User: What surface does this 82-residue minibinder cover on its target, a Flavobacteriaceae acyl-CoA thioester hydrolase?

Target: MQVYTEERTVAQHDLDALNHVNNVRYVEWIQSISESHWLTATDNAARKDLVWVVKNHNITYKRSAMLGDSLEIKTFIQETKGPLSIRVVEIRNNKTQQLLVYAITEWCLLDGVSLKPKRVPEAIQKLFG

Starting binder: REERIRRLLRASFQRVARTLPADGSFTLTEEEIETLVDLFLEAKNTSDLSSAVRAYFESRGLSSKKIDKLLFYIFQFFIFIS

Expert: It covers a helical face around target V24, V27, Q31 and E35, a strand bearing W52 and V53, and a loop around L115. The structures are computed, and every verdict on binding is a prediction drawn from them rather than a measurement.

User: Does S12→R in the binder's first helix sacrifice binding strength?

Expert: No, predicted strength improves greatly, and this becomes the working design. Serine has no lasting partner, whereas the longer arginine lies against target V53 and hydrogen-bonds to the V54 backbone. Binder S82 also gains backbone pairing with target L50.

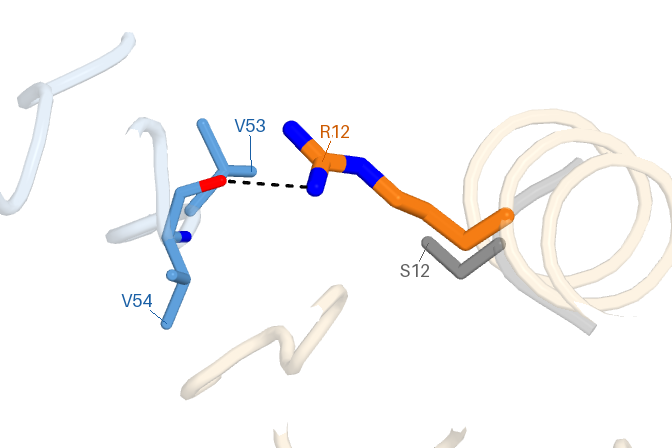
S12→R is shown beside target V53 and V54, with the old side chain gray, the new one orange and target residues blue. Only one of the repeated predictions is pictured each time, with dashes for its possible hydrogen bonds; a bond that most other predictions lack is treated as absent in the text.

User: Does I79→R in the binder's strand bring stronger binding than the working design's?

Expert: No, predicted binding weakens sharply, so isoleucine stays. Arginine trades contact with target V53 for Q31 and W107, and binder F78 loses its backbone bond to target V54. A long, charged side chain seems to disrupt the strand pairing.

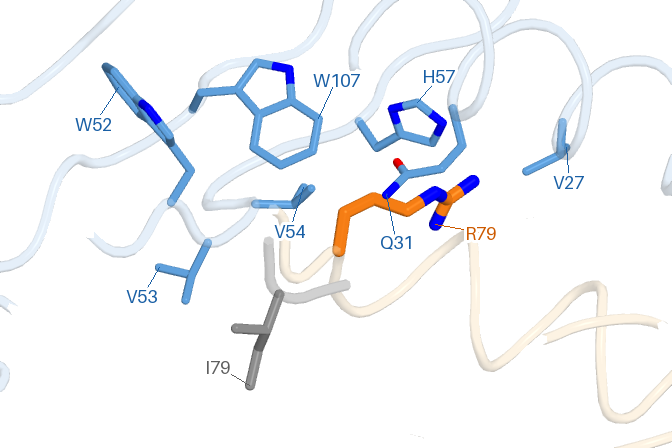
I79→R is shown with target Q31, V53, V54 and W107.

User: Is the loop variant N45→R predicted to strengthen or weaken binding?

Expert: Neither; predicted binding stays about the same, and it is not kept. Asparagine grazes target E35, while arginine forms a salt bridge with it, hydrogen-bonds to S36 and meets L39, without evident benefit.

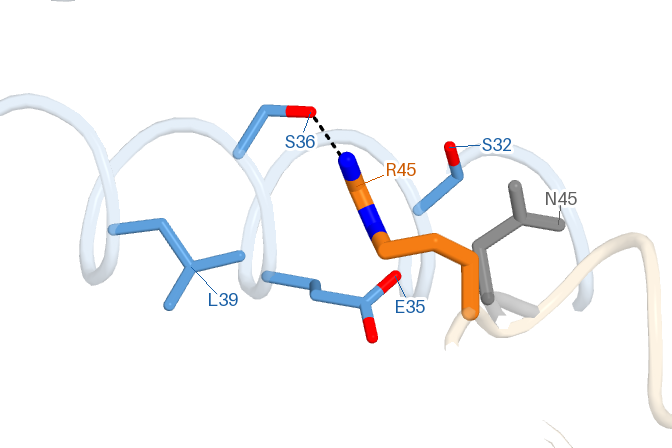
N45→R is shown with target E35, S36 and L39.

User: Does I79→F sacrifice strength?

Expert: Yes, predicted strength falls, so isoleucine remains. Firm contact with target V53 gives way to glancing contacts there and nearby, and binder F80 and S82 lose some packing. The ring is probably too bulky.

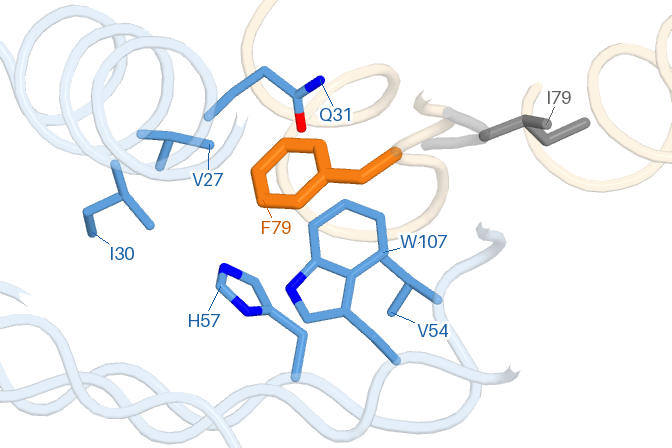
I79→F is shown near target Q31, V54 and W107, with the old binder overlaid on the new pose.

User: Does L8→F in the first helix bring about stronger binding?

Expert: No, modelled binding weakens, and leucine stays. Leucine rests on target L115; phenylalanine also reaches V53 and L110, while binder S82 loses packing against target W38. These contacts do not clearly explain the decline.

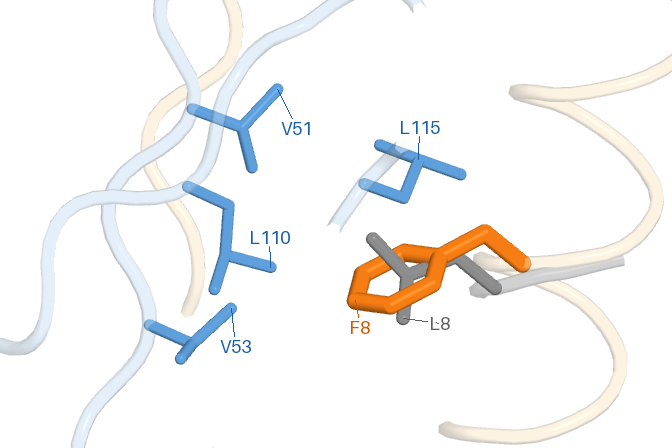
L8→F is shown with target V53, L110 and L115.

User: Should F72→H in the fourth helix strengthen or weaken binding?

Expert: Neither; the prediction is about level, and phenylalanine is retained. Its ring sits against target V27, whereas histidine only brushes V24, V27 and Y61. Close hydrophobic packing here may contribute little.

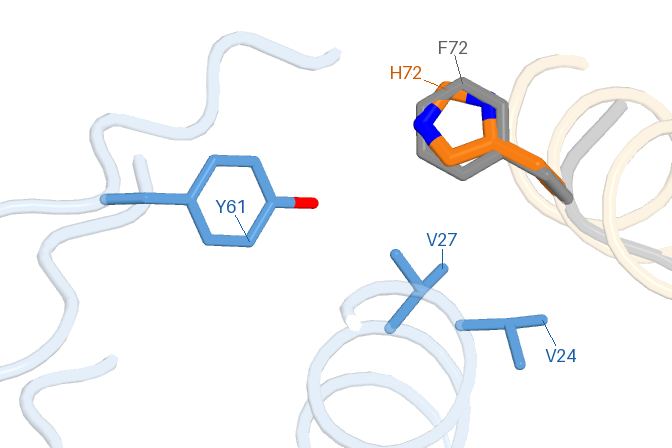
F72→H is shown with target V24, V27 and Y61.

User: Does R12→I cost binding strength?

Expert: Yes, predicted strength drops, so arginine stays. Isoleucine loses both the contact with target V53 and the bond to V54. Like serine, it probably lacks the reach, and its side chain cannot donate a hydrogen bond.

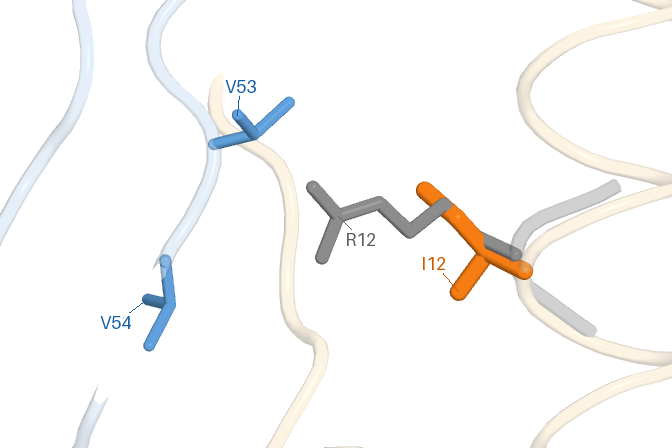
R12→I is shown with target V53 and V54.

User: Does I79→V give stronger binding than the working design?

Expert: Yes, stronger binding is predicted, and the substitution is carried forward. Valine sits against target V53 just as isoleucine does, while binder F80 loses target L39. The smaller branched side chain may fit the strand more easily, though no new contact explains the gain.

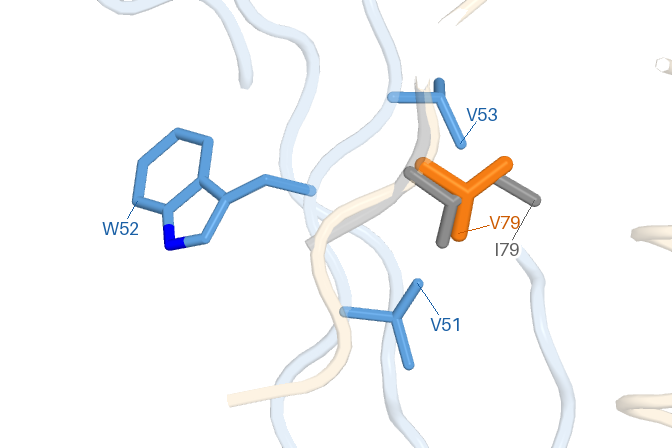
I79→V is shown with target V51, W52 and V53.

User: Is F75→L in the fourth helix predicted to strengthen or weaken binding?

Expert: It is predicted to weaken it, so phenylalanine stays. The ring covers target V27, E28 and Q31; leucine keeps the first two but holds Q31 through a backbone hydrogen bond. Binder F80 and S82 also lose target W38, suggesting that the ring helps seat the binder's tail.

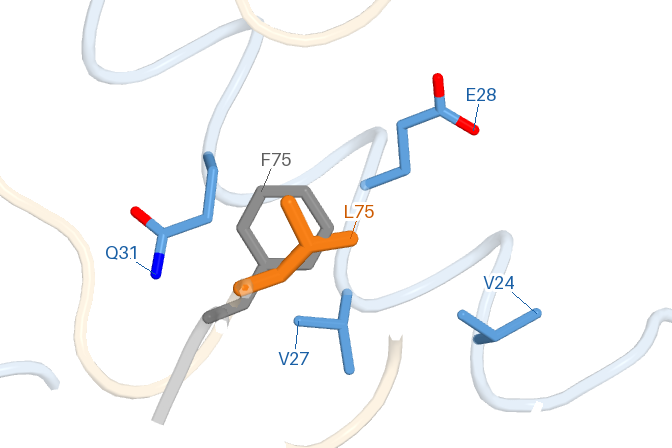
F75→L is shown with target V27, E28 and Q31.

User: Do L8→R, R12→Y and D68→N together sacrifice strength?

Expert: Yes, predicted strength falls steeply, and none is kept. In the working design, L8 meets target L115, R12 holds target V53 and V54, and fourth-helix D68 engages target N22 and V24. The variant cannot be placed reliably, so its contacts are unknown and no single substitution can be blamed.

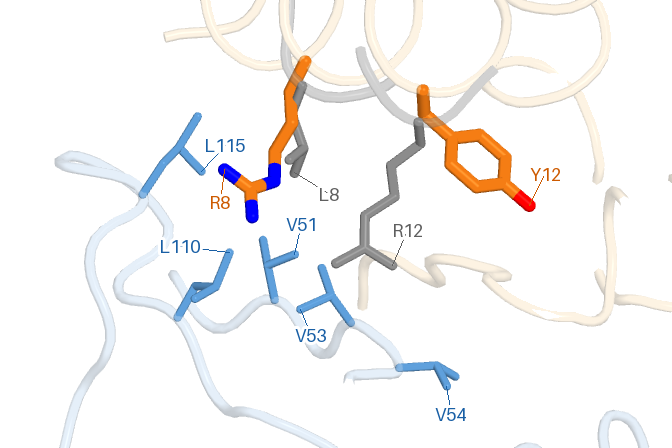
L8→R and R12→Y are shown with target V53, V54 and L115.

User: Do R7→K, F78→G and F80→I bring about stronger binding?

Expert: Yes, computed binding strengthens, and all three enter the working design. Neither residue at helix position 7 has a stable partner. Loop G78 gives up packing against target Q31 but keeps the backbone bond to V54. Strand I80 exchanges target W38 for S34, retaining E35, W52 and W107. Binder V79 gains a backbone bond to target Q31, and binder L8 reaches target V53 and L110. Less bulk may let the strand settle, but the individual effects are not separated.

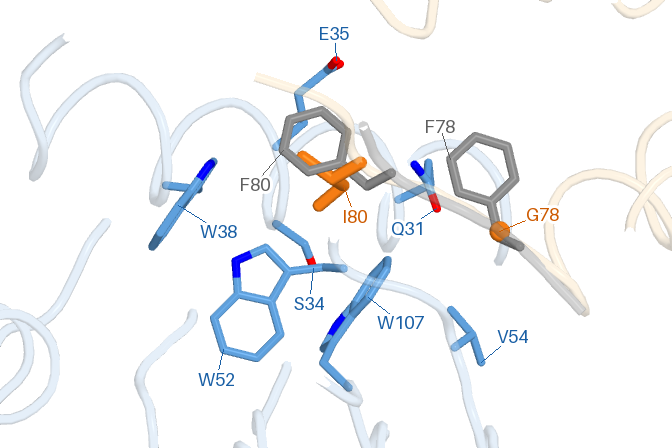
F80→I and F78→G are shown with target Q31, S34, W52, V54 and W107.

User: Should F77→L, G78→R and S82→G, in the loops flanking that strand, strengthen or weaken binding?

Expert: They are predicted to weaken it greatly and are dropped. Position 77 skims target V54 either way. R78 adds contact with target Q31 and W107, and G82 uses its backbone to hold serine's target partners, W38 and R47. However, binder F75 and V79 lose backbone bonds to target H57 and Q31. Renewed bulk at 78 could be responsible, though it is not tested alone.

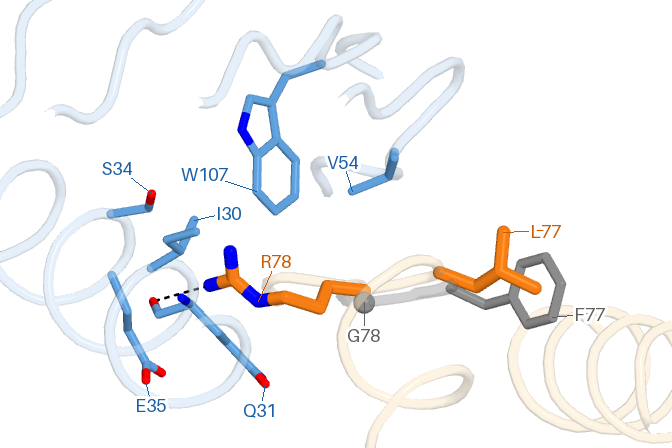
G78→R and F77→L are shown with target Q31, V54 and W107.

User: Does R4→A in the first helix sacrifice strength?

Expert: No, predicted strength is roughly preserved, though arginine stays. Alanine loses the hydrogen bond to the target's V113 backbone but still touches V113 and L115, so that bond appears dispensable.

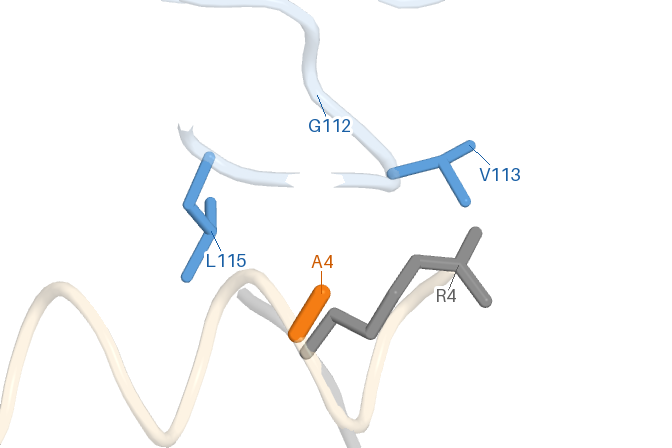
R4→A is shown with target V113 and L115.

User: Do N45→F, T46→Q and F72→W yield stronger binding?

Expert: No, predicted binding weakens, and none is adopted. F45 loses asparagine's faint contact with target E35. In the third helix, Q46 keeps target Q31 and S32 but loses threonine's hydrogen bonds to E35. W72 adds target N23 to V24 and V27. The lost bonds are a plausible but unisolated cause.

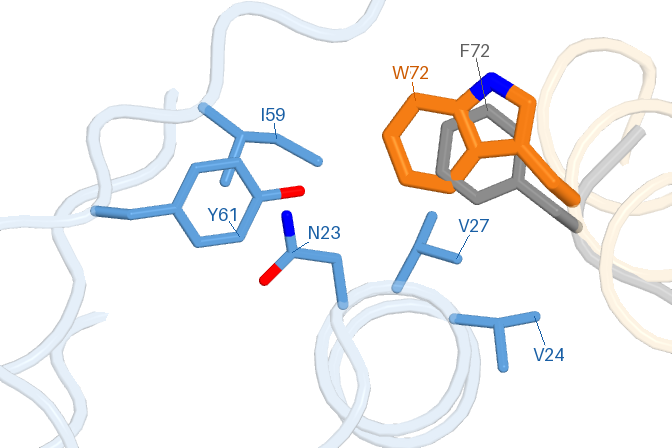
F72→W is shown with target N23, V24 and V27.

User: Is S47→Q in the third helix expected to strengthen or weaken binding?

Expert: Neither; predicted binding is about unchanged, and serine stays. Both residues merely graze target E28, and a new salt bridge between binder R1 and target D49 brings no apparent advantage.

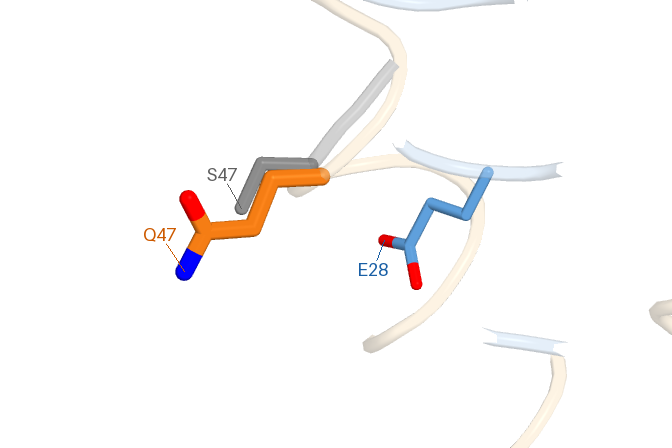
S47→Q is shown with target E28.

User: Does F26→L give up any strength?

Expert: No, predicted strength holds about steady, and the working design is unchanged. Neither side chain at this loop position engages the target consistently.

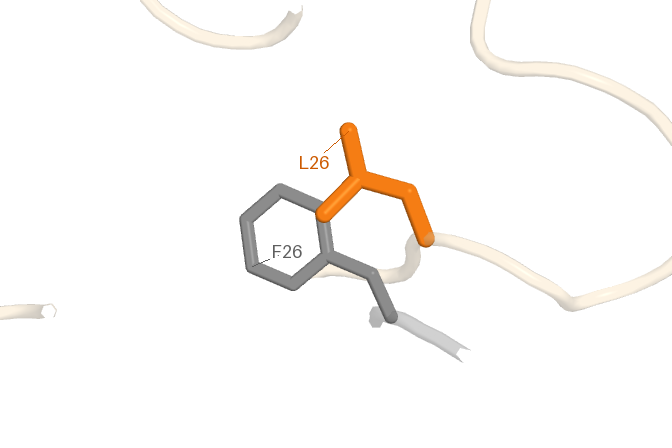
F26→L is shown with no target residue near enough to draw.

User: Which design comes out best overall?

Expert: The one carrying R7→K, S12→R, F78→G, I79→V and F80→I. Its interface is confidently modelled, and its predicted binding is far stronger than the starting binder's.

Final binder: REERIRKLLRARFQRVARTLPADGSFTLTEEEIETLVDLFLEAKNTSDLSSAVRAYFESRGLSSKKIDKLLFYIFQFGVIIS

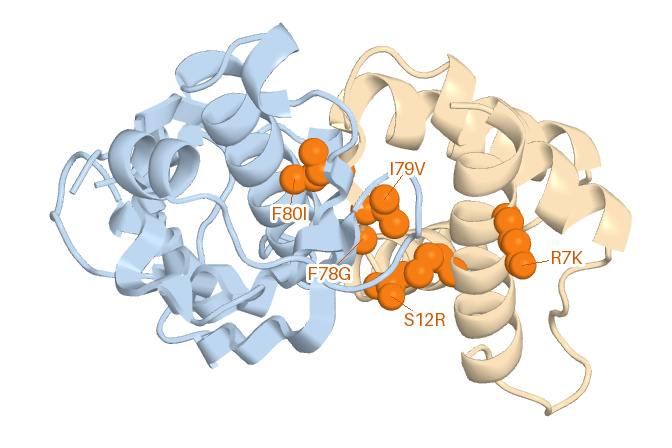
The final complex is shown with the target pale blue, the binder pale orange and side chains that differ from the start as orange spheres.

User: What does this target want from a binder?

Expert: The predictions favor a short strand segment whose backbone pairs with target W52 and V54. On the binder, that means compact, hydrophobic valine at 79, flanked by glycine and isoleucine, although those two are supported only as part of a group. They also favor arginine at 12 to reach the target's V54 backbone, leucine at 8 against target L115, and phenylalanine at 75 across the target helix. Binder T46, hydrogen-bonded to target E35, is probably worth preserving.

They disfavor arginine or phenylalanine at binder position 79, phenylalanine at 8, and shorter side chains at 12 or 75. Extra contacts, even salt bridges, do not reliably improve predicted binding, and the large losses with interpretable structures both come with broken backbone hydrogen bonds.